Interviewer: How does a nanobody hold a site that combines greasy helix surfaces with a loop rich in exposed backbone groups? That is the problem posed by this winged helix-turn-helix domain-containing protein from Sutterella.

The target sequence is MVDSRPIHLTGTEFKVLATLMRHKDKVLSHEYLLRTVWGPEYVGETHYVRVVIARLRQKLKEVGFNAELIRAVSGIGYVMETAVAKGEPIS

The starting nanobody is QVQLVESGGGLVQAGGSLRLSCTASGYPISYLNLAWYRQAPGKERELVAAIDTDGDTDYADSVKGRFTISRDNTKNTVSLQMDSLKPEDTAVYYCNALLFSRRSFTIQRFWGQGTQVTVSS

Predicted starting complex, target first:
Amino acid sequence: MVDSRPIHLTGTEFKVLATLMRHKDKVLSHEYLLRTVWGPEYVGETHYVRVVIARLRQKLKEVGFNAELIRAVSGIGYVMETAVAKGEPIS
Amino acid sequence: QVQLVESGGGLVQAGGSLRLSCTASGYPISYLNLAWYRQAPGKERELVAAIDTDGDTDYADSVKGRFTISRDNTKNTVSLQMDSLKPEDTAVYYCNALLFSRRSFTIQRFWGQGTQVTVSS
């Protein structure tokens, strides 16, 4: 196997990912993510979270990470789940 | 630059045990998400076991209860204890590391060269 090339994240993308990983298996609300990553003036701007999550999922797939581990909880937010389902690779 | 070197593979009779080791250089494994993958001839590479930076582990259903992943941060190694081996476990086993670099905002994956495990019936 050949090592992957580095996949670059924006600072915002990295902060979202790091926040989710720090709180694995905990649903983080749109409000919490907005306040933590963008700042309190961004509360209510939930589309920023959705765009960043979509970009993260795509980039994680490029390194062979299971992007489905970042799961949307409809109307609430997102969770990074421990990768136990179906024996899929942990990236 | 992370480099991974596997050892411990070999030929073993069904029901036997092997312990694989993977030594990392160039980066402390305490900051890496580590895993073992395997690939049998004609099959896709599959996850066997993983251990994250917090020490949480995950296993493929086919190896649960038989295989144990662990790490030793002082020796910079990750190991796979494989018990109750079956012919179906025959494969090349690869060590894998995933680095999330806060300094450069990058994600990068590293692979070892692989070690052959052959389980005879």

Designer: The structures and binding effects here all come from computation, not measurement. Numbering runs sequentially along each chain, without an antibody scheme. In the starting model, the binder's CDR3 runs alongside the target's N-terminal loop, hydrogen bonding backbone to backbone with S4, I7 and L9, and covers the helical residues F14, L17 and M21. CDR2 aspartates pair with the target's K24.

Interviewer: The first trial changes the binder by S30R+F100I+F105R. S30, in CDR1, has no steady contact. In CDR3, F100 rests on the target's F14, L17 and M21, while F105 covers G11 and F14 and bonds to L9's backbone.

Designer: The modelled interaction gets weaker. R30 finds no partner, I100 reaches only M21, and R105 keeps the old contacts and adds H8. Despite some gains elsewhere, the binder's R109 loses its bonds to the target's S4. Thinner packing and a looser loop may be responsible, but no single change can be blamed.

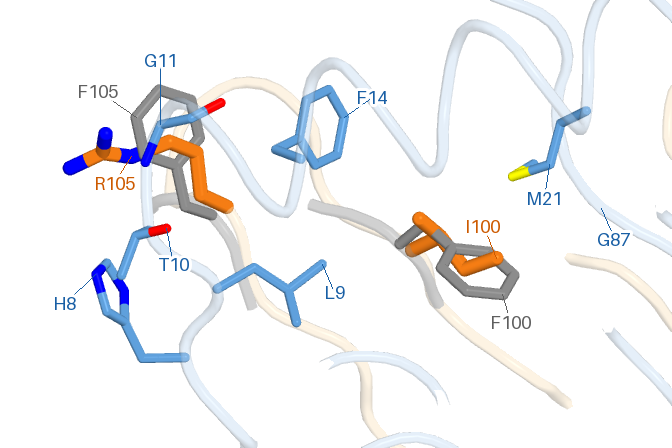
F105R and F100I near target H8, L9, G11, F14 and M21, with old side chains gray, new ones orange and target residues blue. Each close-up shows one of several predicted models, with close polar atoms joined by dashes; only those that persist from model to model count as bonds in the text.

Interviewer: What about S101N, where a CDR3 serine only grazes the target's F14?

Designer: It is predicted to be harmless, with no clear gain, so the starting design stays. The pose shifts, but asparagine also just grazes F14, suggesting room for either small polar residue.

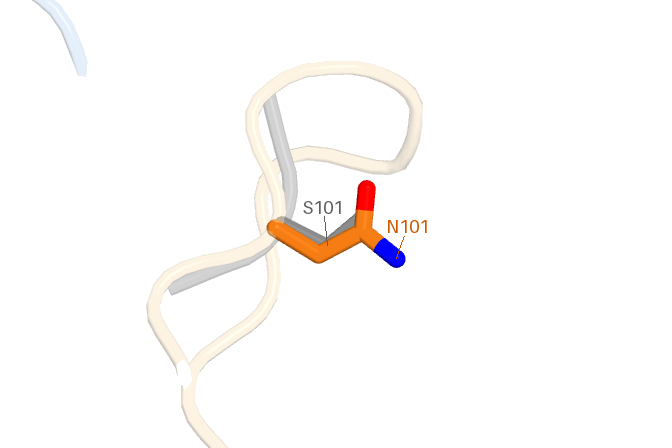
S101N, with no target residue close enough to draw.

Interviewer: Next is D58T+S101P+F110Y. D58, in CDR2, brushes the target's A83, S101 brushes F14, and F110, in CDR3, lies against D3.

Designer: Computed binding goes down sharply, and no reliable pose emerges. Proline restricts the backbone and could distort CDR3, though either accompanying change might contribute.

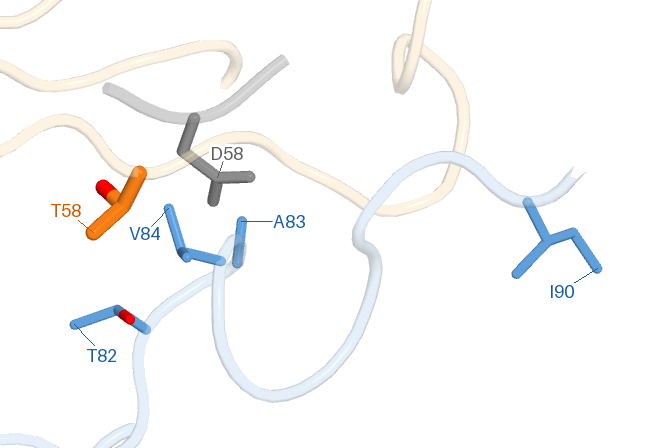
D58T beside target T82, A83 and V84.

Interviewer: And R102P+F105R+Q108E, all in CDR3? R102 leans on the target's F14, near the like-charged R22. F105 covers G11 and F14, and Q108 bonds to S4's backbone while resting on R5 and P6.

Designer: This is predicted to destabilize the complex greatly, leaving the binder's placement uncertain. Glutamate lacks glutamine's side-chain hydrogen bond donor, and proline may bend the loop. Both are only possible explanations.

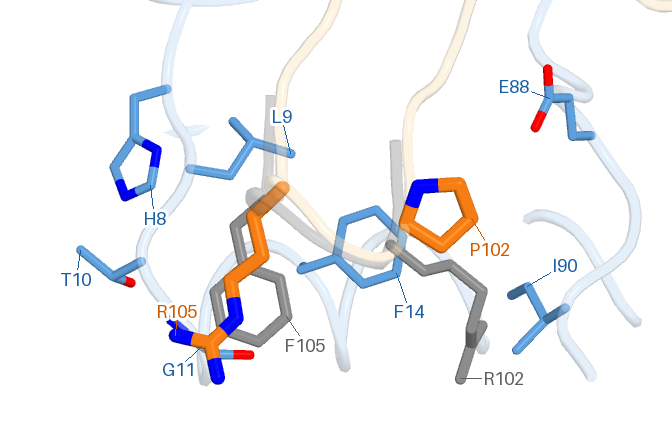
F105R and R102P, shown with target H8, L9, G11 and F14.

Interviewer: S104T changes a CDR3 serine that lightly touches the target's H8. What happens?

Designer: Computed binding stays about level, and the change is set aside. Threonine touches H8 just as lightly, so its extra methyl group apparently finds little to do.

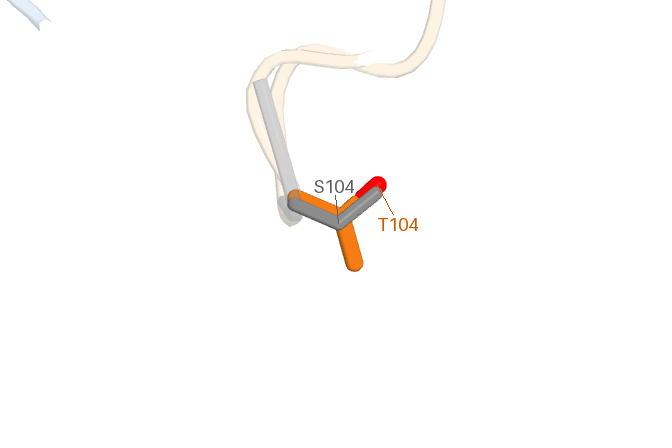
S104T, with no target residue within drawing range.

Interviewer: Now R102F+Q108Y+R109L. R102 contacts the target's F14, and Q108 contacts S4, R5 and P6. R109, also in CDR3, hydrogen bonds with S4 and the backbone of V63.

Designer: The modelled interaction gets much weaker, with no trustworthy arrangement of the two proteins. Leucine cannot donate side-chain hydrogen bonds and tyrosine is much bulkier than glutamine, so the fit along the target's loop may suffer.

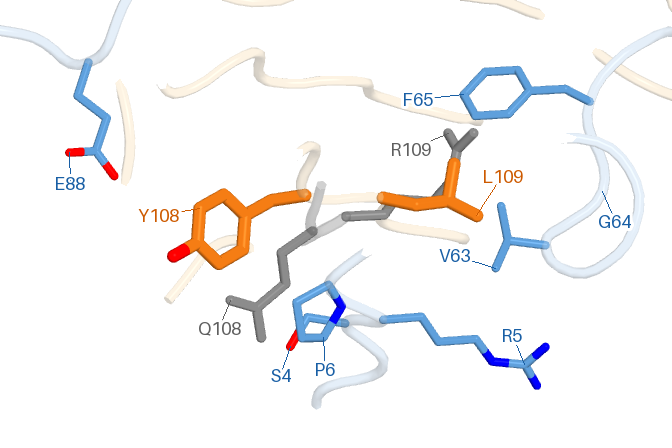
R109L and Q108Y near target S4, R5, P6, V63 and F65.

Interviewer: In and around CDR2, how does A50S+D54G+D56L fare? A50 has no lasting contact, D54 skims the target's K24, and D56 forms a salt bridge with it.

Designer: The set is predicted to be harmful, and the pose becomes unreliable. Removing negative charge beside a lysine is a plausible cause, though glycine could also loosen the loop.

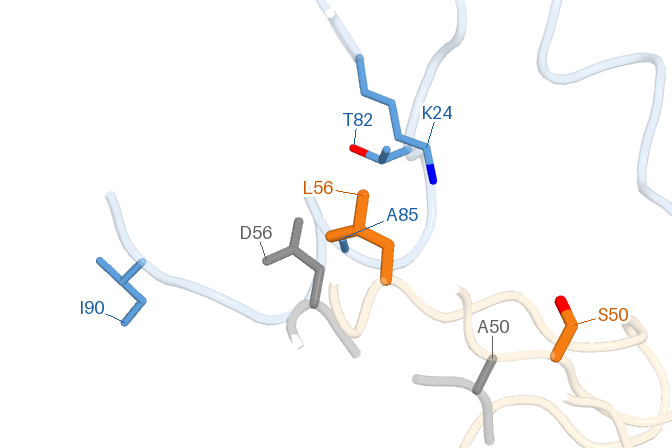
D56L and A50S, with target K24, T82 and A85.

Interviewer: Take D58W+F105Y+R109F. D58 brushes the target's A83, F105 sits over G11 and F14, and R109 bonds to S4 and V63.

Designer: Computed binding falls a long way, and the model cannot place the binder with confidence. The new rings may crowd the interface, and phenylalanine gives up arginine's polar end, but these effects cannot be separated.

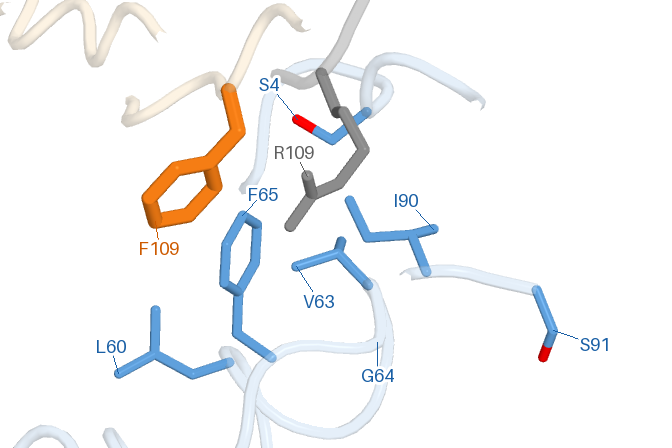
R109F among target S4, L60, V63, G64 and F65.

Interviewer: What of S104R+F105R+Q108E? S104 is at the edge of the target's H8, F105 contacts L9, G11 and F14, and Q108 bonds to S4.

Designer: It is predicted to be very harmful, with no dependable pose. F105R and Q108E also appeared together in an earlier steep drop, which casts suspicion on that pair without singling out either.

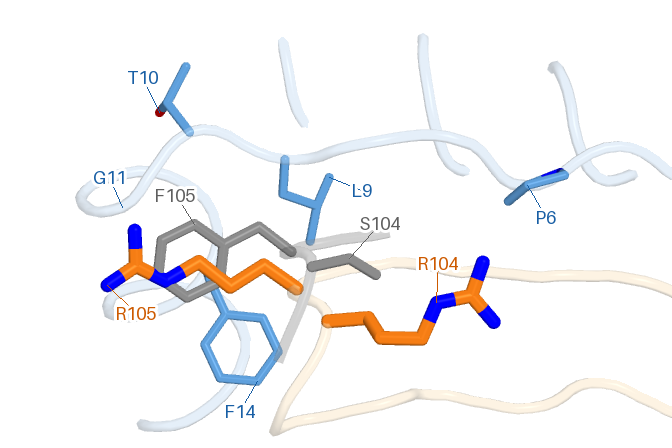
F105R and S104R near target P6, L9, G11 and F14.

Interviewer: Then comes Q108N+R109Y+F110L, replacing consecutive residues that follow the target from D3 to P6, with R109 also reaching V63.

Designer: These changes are predicted to destabilize the complex severely, and the binding position is unresolved. Asparagine keeps the amide but shortens its reach, while tyrosine removes a charge. The stretch may depend on side-chain length as well as backbone pairing.

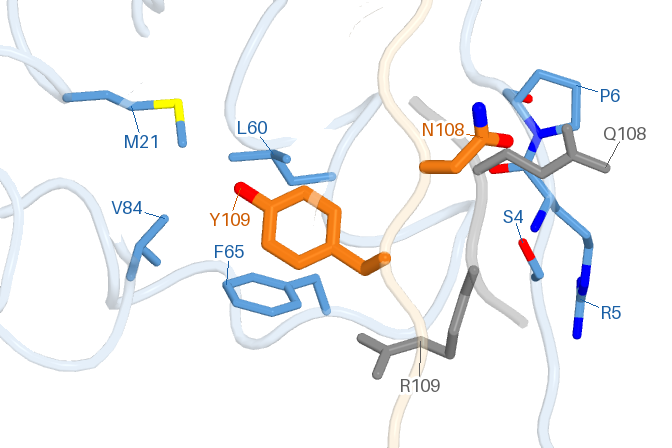
R109Y and Q108N, with target S4, R5, P6 and F65.

Interviewer: How about F100I+S101N+S104T? F100 covers the target's F14, L17 and M21, while the serines skim F14 and H8.

Designer: The modelled interaction gets much stronger, making this the best design so far, and all three changes carry forward. I100 retains the phenylalanine's partners, and N101 and T104 remain peripheral. The pose shifts, bringing the binder's I107 against the target's L60, and its R109 against V63 and F65.

Perhaps the smaller hydrophobic side chain lets CDR3 settle more closely. However, F100I is untested alone and was part of the weaker first trial, while the other two were neutral separately. The credit belongs to the combination.

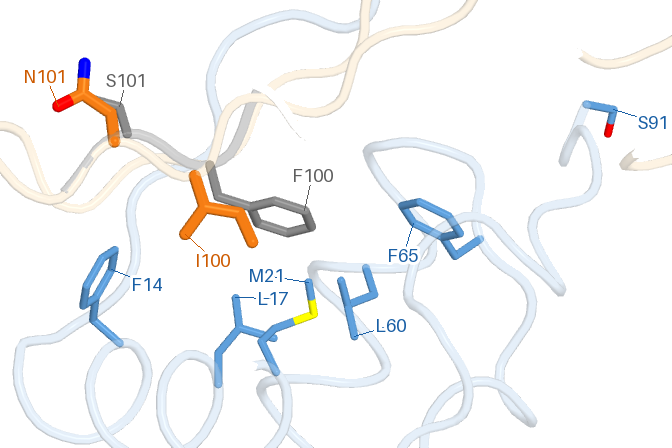
F100I and S101N beside target F14, L17, M21, L60 and F65.

Interviewer: On that background, consider A35D+F105V+R109K. A35, in CDR1, makes no steady contact, and F105 still meets the target's L9, G11 and F14. R109 now bonds to S4 and G64 and lies on V63 and F65.

Designer: Computed binding goes down steeply, without a credible pose. Lysine keeps the charge but lacks arginine's flat hydrogen-bonding group. Aspartate at a position that usually faces inward could also disturb the nanobody itself.

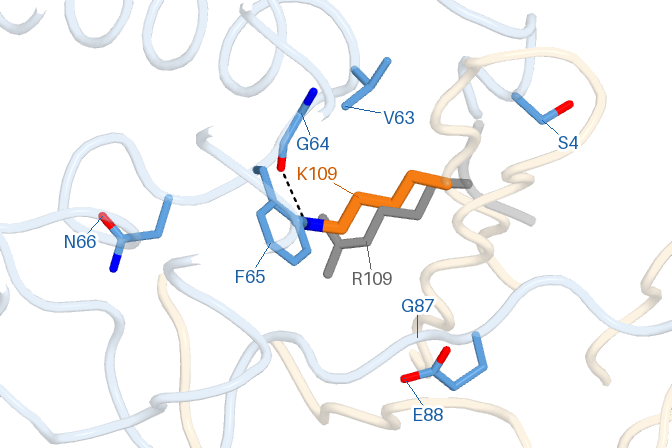
R109K near target S4, V63, G64 and F65.

Interviewer: And S30R alone, replacing a serine with no regular target partner?

Designer: It is predicted to leave binding essentially unchanged and is not kept. Arginine finds no partner either, which probably explains the indifference. The binder's framework L47 loses contact with the target's V84, with no evident cost.

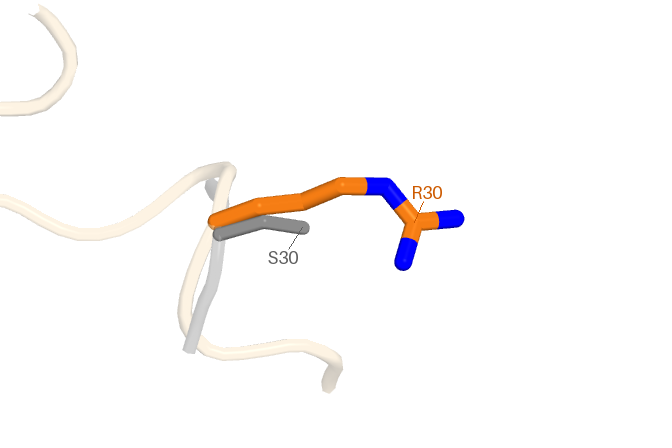
S30R, with no target residue near enough to show.

Interviewer: Next, N33M+D52Y+F105I. N33, in CDR1, grazes the target's M21. D52, in CDR2, lies against K24 in a salt bridge, and F105 covers G11 and F14.

Designer: The predicted effect is strongly harmful. Yet M33 contacts M21 and F65, Y52 contacts K24 and T82, and I105 keeps the L9 backbone bond while resting on L9 and F14. Losing D52's salt bridge may matter, but the binder's D56 and D58 now pair with K24, so the contacts do not readily explain the drop.

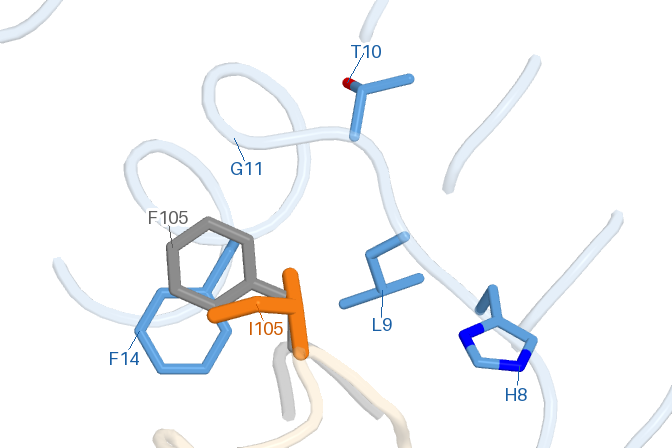
F105I beside target H8, L9, T10, G11 and F14.

Interviewer: What does F105R do alone, replacing the ring over the target's G11 and F14?

Designer: It is predicted to stabilize the complex, and it joins the best design so far. R105 keeps the L9 backbone bond and the G11 contact but leaves F14. No new salt bridge appears, so the contacts leave the gain unexplained. The ring is evidently dispensable here, and the earlier losses involving F105R may reflect its companions or the older background.

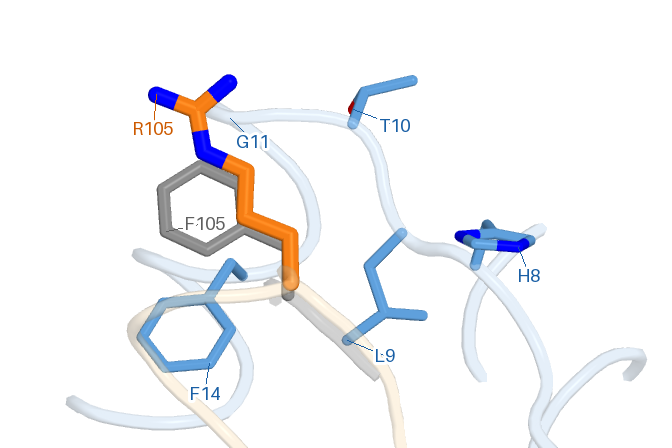
F105R with target H8, L9, T10, G11 and F14.

Interviewer: And R102V, where the binder's arginine rests on the target's F14?

Designer: The modelled interaction gets weaker, so arginine stays. Valine still touches F14. Its short, branched side chain may cover the ring less well or suit the loop poorly, though the contacts cannot settle that.

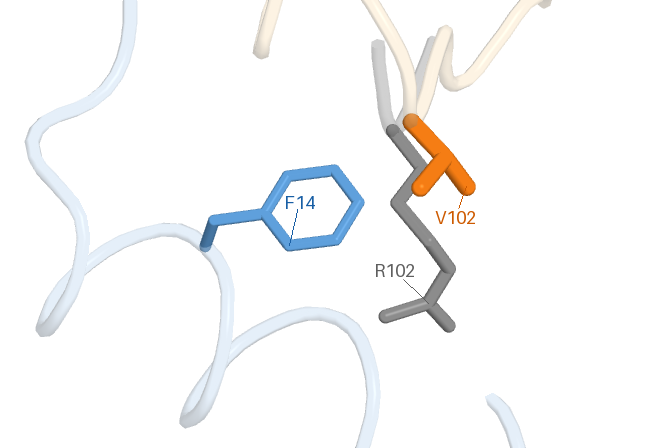
R102V next to target F14.

Interviewer: Which design comes out best overall?

Designer: The one carrying F100I+S101N+S104T+F105R, with a confidently modelled interface and much stronger predicted binding than the start.

Its sequence is QVQLVESGGGLVQAGGSLRLSCTASGYPISYLNLAWYRQAPGKERELVAAIDTDGDTDYADSVKGRFTISRDNTKNTVSLQMDSLKPEDTAVYYCNALLINRRTRTIQRFWGQGTQVTVSS

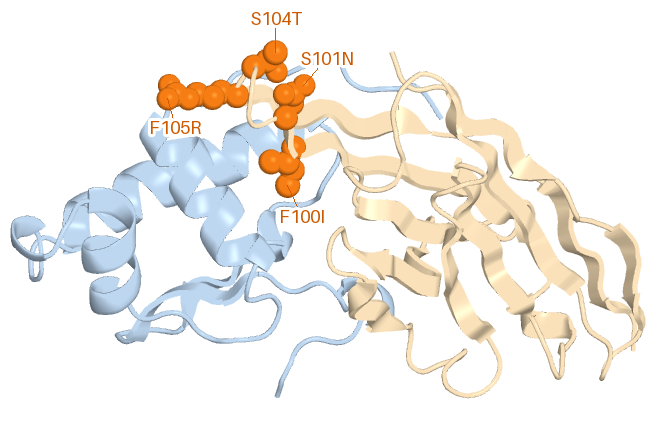
The final complex, with the target pale blue, the binder pale orange and side chains that differ from the start as orange spheres.

Interviewer: So what does this target want from a binder?

Designer: The predictions favor a CDR3 whose residues 105, 107 and 109 pair with the backbone of the target's L9, I7 and S4. Nonpolar side chains supply the packing: the binder's I100 on F14, L17 and M21, I107 on L9, K59, L60 and V63, and L98 on F65. Framework R45, Y94 and W111 gather around the target's M1.

They favor isoleucine at binder position 100 together with asparagine at 101 and threonine at 104. In that setting, arginine is preferred to phenylalanine at 105 and to valine at 102. The best design also keeps the binder's Q108 and R109 for hydrogen bonding along the target's loop, and the acidic D52 opposite K24.

They argue against replacing Q108 or R109, putting proline into CDR3, or stripping negative charge from CDR2. Those changes always came with others, so each warning is provisional.